# Reshaping a nanobody against a heavy metal-responsive regulator

The surface the nanobody comes to cover is mostly helical, with a short stretch of loop, and mixes charged, polar and nonpolar side chains. It belongs to a heavy metal-responsive transcriptional regulator from Alphaproteobacteria, and the chain used here may be just one domain of that protein.

Target sequence: MVPVMLISQIAKQTGVTKDAIRHYVNLGLLRPTPRRAGSRVYKDFSEQDSERLKWIIMGKSLGFTLSEIEHYLTMFMDNNLSREDAAEMFRAKLSEVEDRINQLQTIKARLTEKLETTYSE

Starting nanobody (VHH): EVQLVESGGGLVQAGGSLGLSCSASGLVDRISSMGWYRQAPGKQREFVARIYAFFGEEYADTVKGRFTISRDNAKNTVYLQMNSLKPEDTAVYYCSSFDRGFNEYWGQGTLVTVSS

Predicted structure:
């Protein structure tokens, strides 16, 4: 089965905006096939493009930047991302999230102090 | 190259349960995800569920809470446990796989018939 979709169809299917999809095409993360129909050129998105987009969505949902996603997706596609590499990728991201939590706890304490000094009687 | 073989289809009464399995062979180390689609007579093939190698599981809204996808990595087999079956679940169920190059592979399908 090799269904093709217009940008509006893949956007609706995945919940991703058309602008984001265009951006991913420009980065080479999605590789739709051009098709001429009269005076217009359309981009036909395959089921492979949909699966790649799901990979991108899942990575972003875990806090990976698009640059990190591009890097790891390339390693994955080239068969250069082992199970151990993936574990290290997730451990590194977890460490970043833990650092961010610590930073936010510091900010919370400062805001609490500000409220106590400024808005307490 | 990956070859997929489904099994477990059959006739079941509404409200019943049925388990499907899909065994993968060939270059199975390159599999990135495995999942299930279904096609009822006269309808387009629709997504049911998928399990990813490094990520979690995904379900169609129409089957959430009733169907569970799981895998046995040692056997390179994915399972679809279908509970609380409805006549609307009647379809040919196809196993699907993507490899790391995002090439798509399909099984031959297994028929599930849910009678009232």
């Amino acid at each position: 089965m090799v269904p093709v979709m217009l940008i509006s169809q893949i956007a609706k299917q995945t919940g991703v905006t058309k602008d984001a999809i265009r951006h991913y095409v420009n980065l080479g993360l999605l590789r739709p096939t051009p098709r001429r129909a009269g005076s217009r050129v359309y981009k036909d998105f395959s089921e492979q493009d949909s699966e790649r987009l799901k990979w991108i969505i899942m990575g972003k949902s875990l806090g990976f930047t698009l640059s990190e996603i591009e890097h790891y997706l390339t390693m994955f596609m080239d068969n250069n991302l082992s199970r151990e590499d993936a574990a290290e990728m997730f451990r590194a991201k977890l460490s970043e999230v833990e650092d961010r939590i610590n930073q936010l706890q510091t900010i919370k304490a400062r805001l609490t102090e500000k409220l106590e000094t400024t808005y307490s009687e | 190259e990956v070859q997929l073989v489904e099994s477990g289809g059959g006739l079941v009464q509404a409200g019943g349960s049925l388990g499907l399995s899909c065994s993968a062979s060939g270059l199975v180390d390159r599999i990135s995800s495995m999942g299930w689609y279904r096609q009822a007579p006269g309808k387009q093939r629709e997504f049911v569920a998928r399990i990813y190698a490094f990520f979690g599981e995904e379900y169609a809204d129409t089957v959430k809470g009733r169907f569970t996808i799981s895998r046995d990595n040692a056997k390179n087999t994915v399972y679809l446990q279908m509970n609380s079956l409805k006549p609307e679940d009647t379809a040919v169920y196809y196993c699907s796989s993507f490899d790391r190059g995002f090439n798509e592979y399909w099984g031959q399908g297994t028929l599930v018939t849910v009678s009232s």

All structures and binding effects described here come from computation, not measurement. Numbering runs sequentially along each chain and follows no antibody scheme. In each round, a script makes substitutions in the template, meaning the best design so far. The first template is the starting nanobody, which cannot be placed reliably on the target.

## Round 1: F98Y

Variant F98Y is predicted to behave as a poorer binder than the template. It adds a hydroxyl to a CDR3 ring, but neither design docks convincingly, so no contact explains the loss. The binder keeps Phe98.

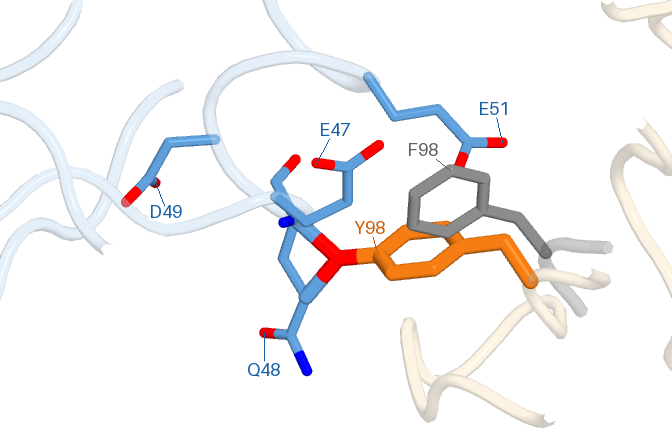
F98Y, with the old side chain in gray, the new one in orange, and target Glu47, Gln48, Asp49 and Glu51 in blue. Only one of the repeated predictions is pictured each time, with dashes for its possible hydrogen bonds; some don't hold up in repeat predictions, and the text doesn't count them.

## Round 2: Y52T

Y52T underperforms the template in the prediction. A large CDR2 aromatic gives way to a short, branched alcohol, and the pose remains too uncertain to interpret. The substitution is dropped.

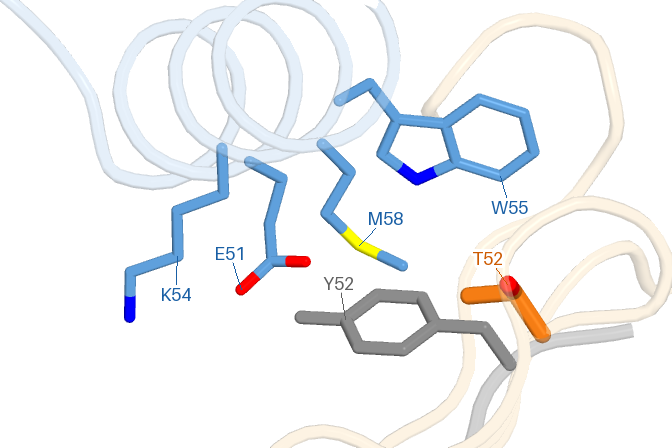
Y52T with target Glu51, Lys54, Trp55 and Met58.

## Round 3: R50L/F55M/G101V

Set against the template, R50L/F55M/G101V is judged worse in computed binding. CDR2 loses a positive charge and a ring, while CDR3 loses a flexible glycine. There is still no dependable pose, the three effects cannot be separated, and none is kept.

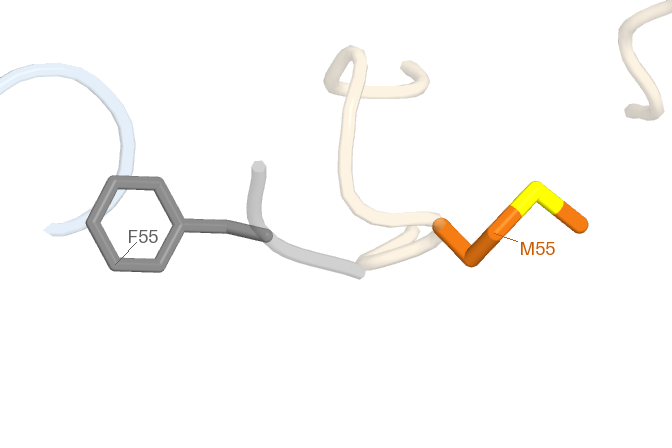
F55M, with the old binder laid onto the new pose and no target residue near enough to draw.

## Round 4: S33Y

Against this target, S33Y makes for a worse predicted binder. The much bulkier CDR1 side chain leaves the nanobody without a settled position, so the cause is unclear. Binder Ser33 stays.

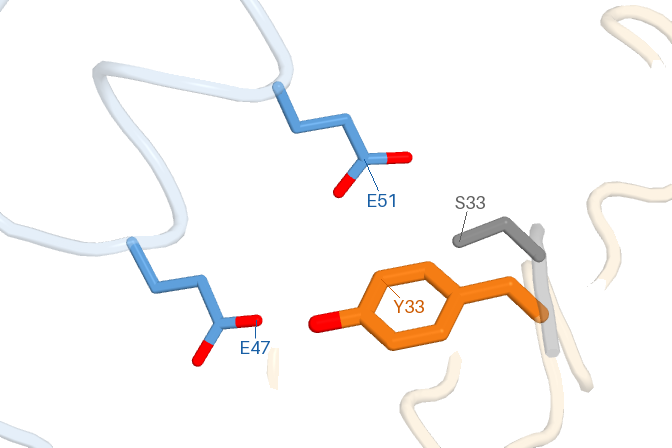
S33Y with target Glu47 and Glu51.

## Round 5: F54P/G56L

The F54P/G56L change seems to hurt modelled binding. Adding proline and removing glycine both restrict the CDR2 backbone, though without a credible complex I cannot say whether that is the reason. The template is unchanged.

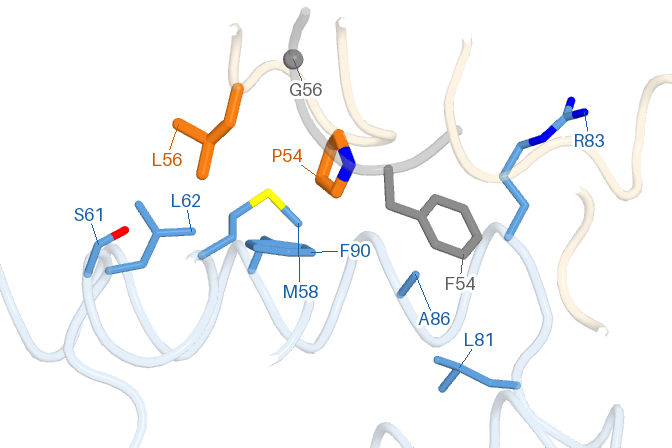
F54P/G56L with target Met58, Leu62, Leu81, Arg83, Ala86 and Phe90.

## Round 6: Y52M/G56I

Variant Y52M/G56I is expected to be a compromised binder. Both CDR2 positions take on aliphatic, hydrophobic side chains, yet the docking stays unresolved and offers no explanation. The starting design remains the template.

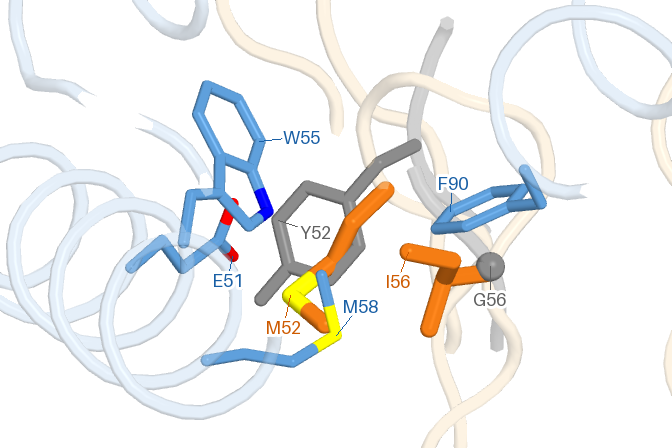
Y52M/G56I with target Glu51, Trp55, Met58 and Phe90, the old binder laid onto the new pose.

## Round 7: A53L/F55M/E58W

The set A53L/F55M/E58W is predicted to outperform the template by a wide margin, and a credible pose now appears. In the binder's CDR2, Leu53 rests against target Phe76, and binder Met55 lies on target Trp55 and Met58. Binder Trp58 covers target Lys54 and Ile57.

The likely gain is burial of nonpolar surface. Leucine and methionine fit well against aromatic rings, and an indole can shelter both an isoleucine and the hydrocarbon stem of a lysine. No single substitution can take the credit, and F55M also belongs to the losing set of round 3. All three enter the template.

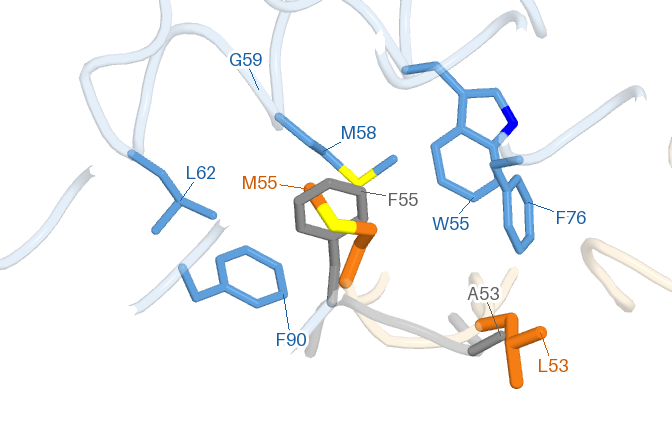
F55M and A53L with target Trp55, Met58, Gly59, Leu62, Phe76 and Phe90.

## Round 8: S33T/L53S/F98L

Compared with the new template, S33T/L53S/F98L is judged far worse in predicted binding. In the template, binder Ser33 hydrogen-bonds to target Glu51, binder Leu53 meets target Phe76, and binder Phe98 lies along target Glu47, Gln48 and Glu51. The variant loses its defined pose altogether. Serine is plausibly a poor partner for the target's phenylalanine, but either of the other substitutions could contribute. All are discarded.

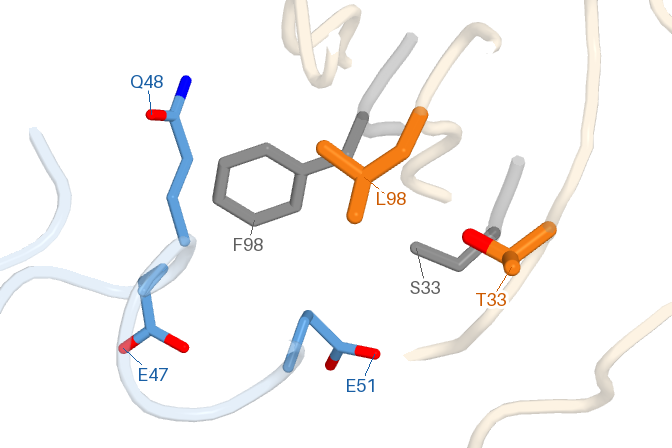
F98L and S33T with target Glu47, Gln48 and Glu51.

## Round 9: R50L

R50L makes for a much worse binder in the model. Arg50, in the template's CDR2, forms a salt bridge with target Glu51. Leucine cannot replace it, and the nanobody no longer docks reliably. Since this substitution stands alone, I infer that the charge pair helps anchor this template. The arginine is retained.

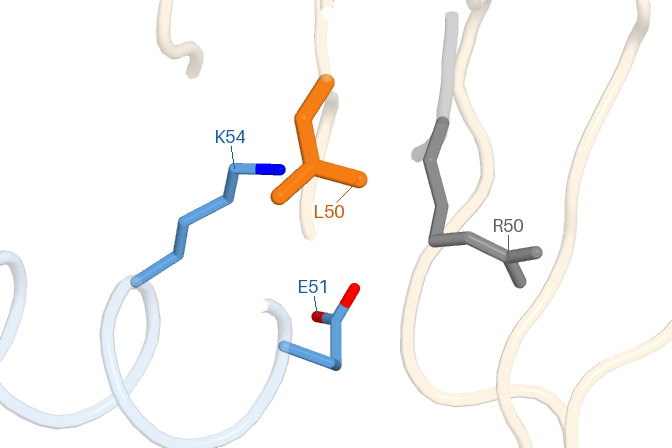
R50L with target Glu51 and Lys54.

## Round 10: G56F/F102S

The G56F/F102S change seems to help predicted binding. Binder Gly56 only grazes target Met58, whereas the new ring sits against target Trp55 and Met58. In CDR3, Phe102 gives up its contacts with target Glu51, Arg52, Trp55 and Met77, and the serine just brushes target Gln48.

Elsewhere, binder Met55 gains target Phe76 and Leu81, and binder Ser32 moves from target Phe76 to Met77. Binder Ser33 loses its hydrogen bond to target Glu51, and binder Tyr37 leaves target Glu47. Fuller hydrophobic packing by CDR2 may outweigh these losses, though neither substitution is tested alone. Both are carried forward.

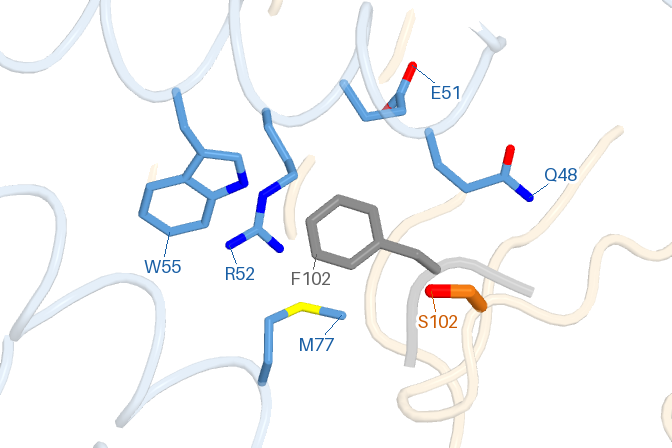
F102S with target Gln48, Glu51, Arg52, Trp55 and Met77.

## Round 11: Y52F/F56W

Variant Y52F/F56W is predicted to behave as a badly compromised binder. Binder Phe52 lies against target Glu51, Lys54 and Trp55, but lacks the tyrosine's hydrogen bond to that glutamate. Binder Trp56 keeps target Trp55 and Met58 and extends to Gly59, Leu62 and Phe90.

Binder Ser32, Ser33 and Tyr37 recover their earlier contacts, while binder Phe54 loses target Ser82 and binder Met55 loses target Phe76. The missing hydroxyl may be costly, or the larger ring may displace its neighbours. A side chain that touches more of the target does not guarantee a better design, and the pair is rejected.

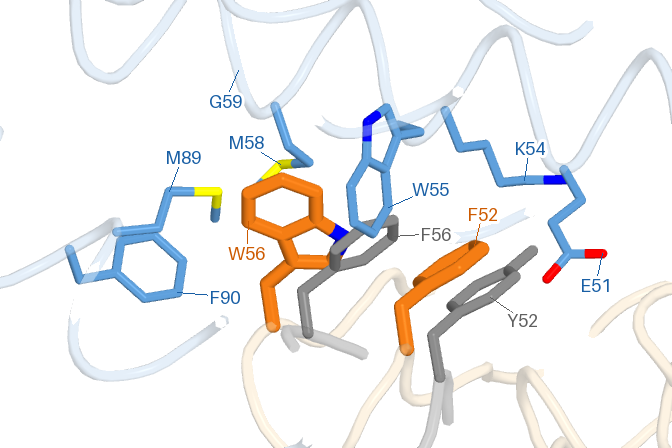
Y52F/F56W with target Glu51, Lys54, Trp55, Met58, Gly59, Met89 and Phe90.

## Round 12: Y52I/F54K

Y52I/F54K falls far below the template in computed binding. Isoleucine removes both the hydroxyl that bonds to target Glu51 and the ring that lies on target Glu51 and Trp55. Binder Phe54 normally contacts target Ser82, Arg83 and Ala86, so a lysine there could bring like charges together. Either change might explain why no trustworthy pose survives, and neither is kept.

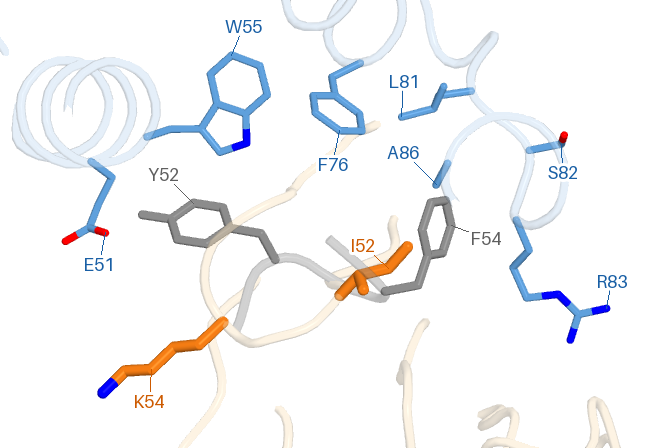
Y52I/F54K with target Glu51, Trp55, Phe76, Leu81, Ser82, Arg83 and Ala86.

## Round 13: S33D

Weighed against the template, S33D is judged worse in modelled binding. Binder Ser33 has only a glancing contact with target Glu51, and the aspartate has an equally faint one with target Trp55. The pose shifts, perhaps because the new carboxylate is repelled by the glutamate.

Binder Arg30 reaches target Asn80, binder Tyr37 hydrogen-bonds to target Glu51, and binder Arg45 forms a salt bridge with target Glu47. However, binder Met55 comes off target Trp55 and Phe76, and binder Ser32 off target Met77. The polar gains apparently do not repay the lost packing, and serine stays.

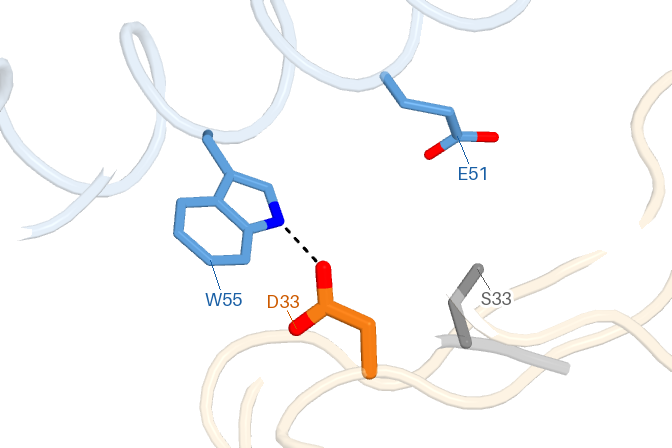
S33D with target Glu51 and Trp55.

## Round 14: R100Q

Against the target, R100Q makes for a far weaker predicted binder. The CDR3 arginine lies on target Met77 and Asn79. Glutamine instead contacts target Phe76, Asn79 and Leu81, hydrogen-bonding to the backbone of the last.

Binder Arg30, Ser32 and Tyr52 pick up target Asn79, Phe76 and Met58 respectively, but binder Leu53 loses target Phe76 and binder Phe54 loses target Ser82. Disturbed CDR2 packing may be the cost, although the contacts hardly account for so large a drop. The template keeps Arg100.

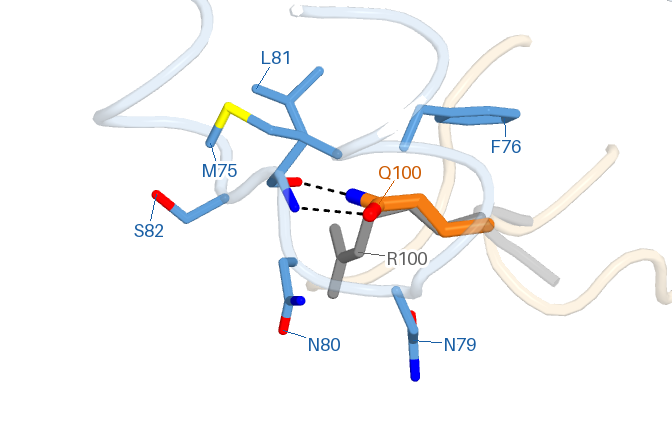
R100Q with target Met75, Phe76, Asn79, Asn80, Leu81 and Ser82, the old binder laid onto the new pose.

## Round 15: F98K

The F98K change appears to help computed binding. The CDR3 phenylalanine merely leans on target Glu47, whereas lysine forms a salt bridge with it. Binder Phe56 also gains target Gly59, while binder Ser32 and Arg100 both let go of target Met77. Charge complementarity is the probable benefit, something neither the tyrosine nor the leucine tried here earlier can offer. Lys98 joins the template.

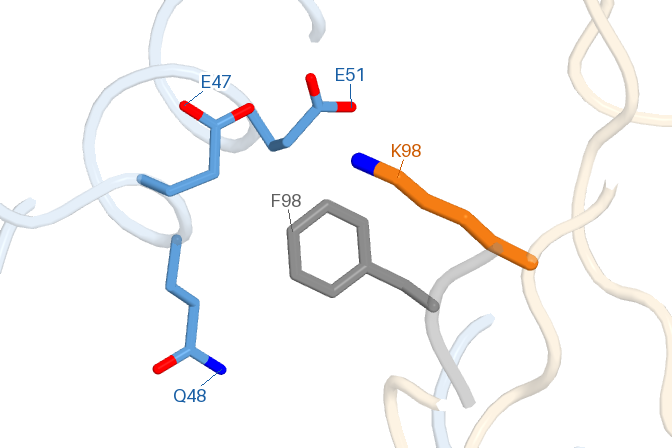
F98K with target Glu47, Gln48 and Glu51.

## Round 16: L53T/F56D

Variant L53T/F56D is expected to be a severely weakened binder. In the template, Leu53 meets target Phe76, and binder Phe56 nestles among target Trp55, Met58, Gly59 and Phe90. Threonine is shorter and more polar than leucine, and aspartate would bury a charge in a nonpolar patch. Either could explain why the pose becomes indeterminate. Both are dropped.

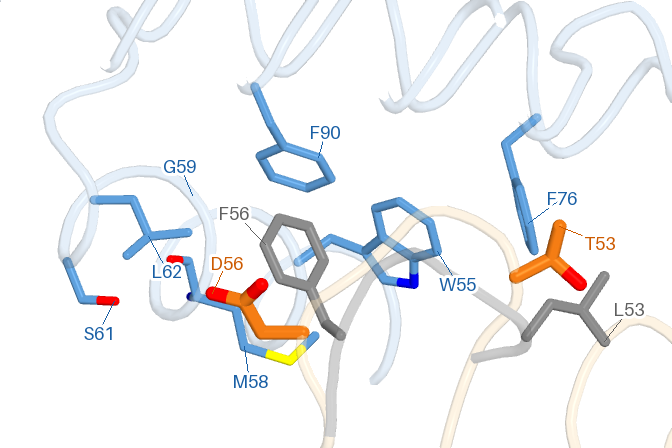
L53T/F56D with target Trp55, Met58, Gly59, Leu62, Phe76 and Phe90, the variant laid onto the earlier design's pose.

## The resulting design: A53L/F55M/G56F/E58W/F98K/F102S

The best design overall is the round 15 variant, which also carries the substitutions of rounds 7 and 10. It is predicted to bind far better than the starting nanobody, although confidence in its modelled interface is only moderate.

Final sequence: EVQLVESGGGLVQAGGSLGLSCSASGLVDRISSMGWYRQAPGKQREFVARIYLFMFEWYADTVKGRFTISRDNAKNTVYLQMNSLKPEDTAVYYCSSKDRGSNEYWGQGTLVTVSS

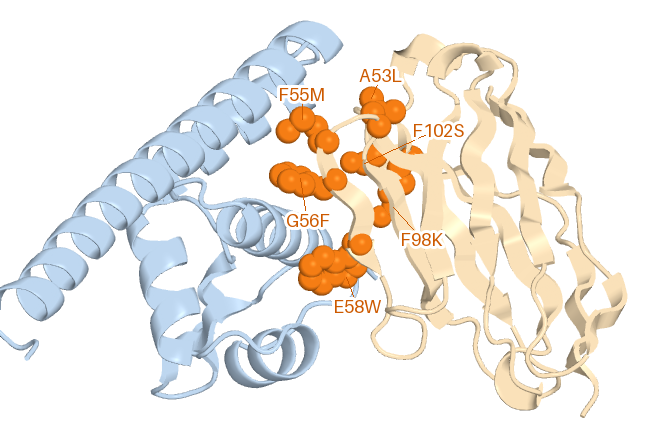
The whole final complex, with the target in pale blue, the binder in pale orange, and side chains that differ from the start as orange spheres.

## What this target wants from a binder

The predictions favor a hydrophobic CDR2 spread across the target's Trp55, Met58, Phe76 and Phe90. Binder Leu53 and Met55 supply aliphatic packing, and binder Phe56 adds a ring. Aromatics flank them, with binder Phe54 on target Ser82, Arg83 and Ala86, and binder Trp58 on target Lys54, Ile57 and Met58. These positions change only in combination, so the evidence supports the group more firmly than any member.

Around that core, the predictions favor hydrogen-bond donors and positive charges. Binder Tyr52 donates to target Glu51, binder Lys98 pairs with target Glu47, and binder Arg100 bonds to the backbone of target Phe76 while resting on target Asn79. Binder Arg50 also looks worth keeping, although its salt bridge is not among the final contacts. In CDR1, Ser32 touches target Phe76, and serine fares best of the residues tried at binder position 33.

The predictions argue against removing either of those arginines or placing an acid near target Glu51. With less certainty, they also disfavor replacing binder Tyr52, enlarging binder Phe56 to tryptophan, and putting polar or charged side chains at binder positions 53, 54 and 56.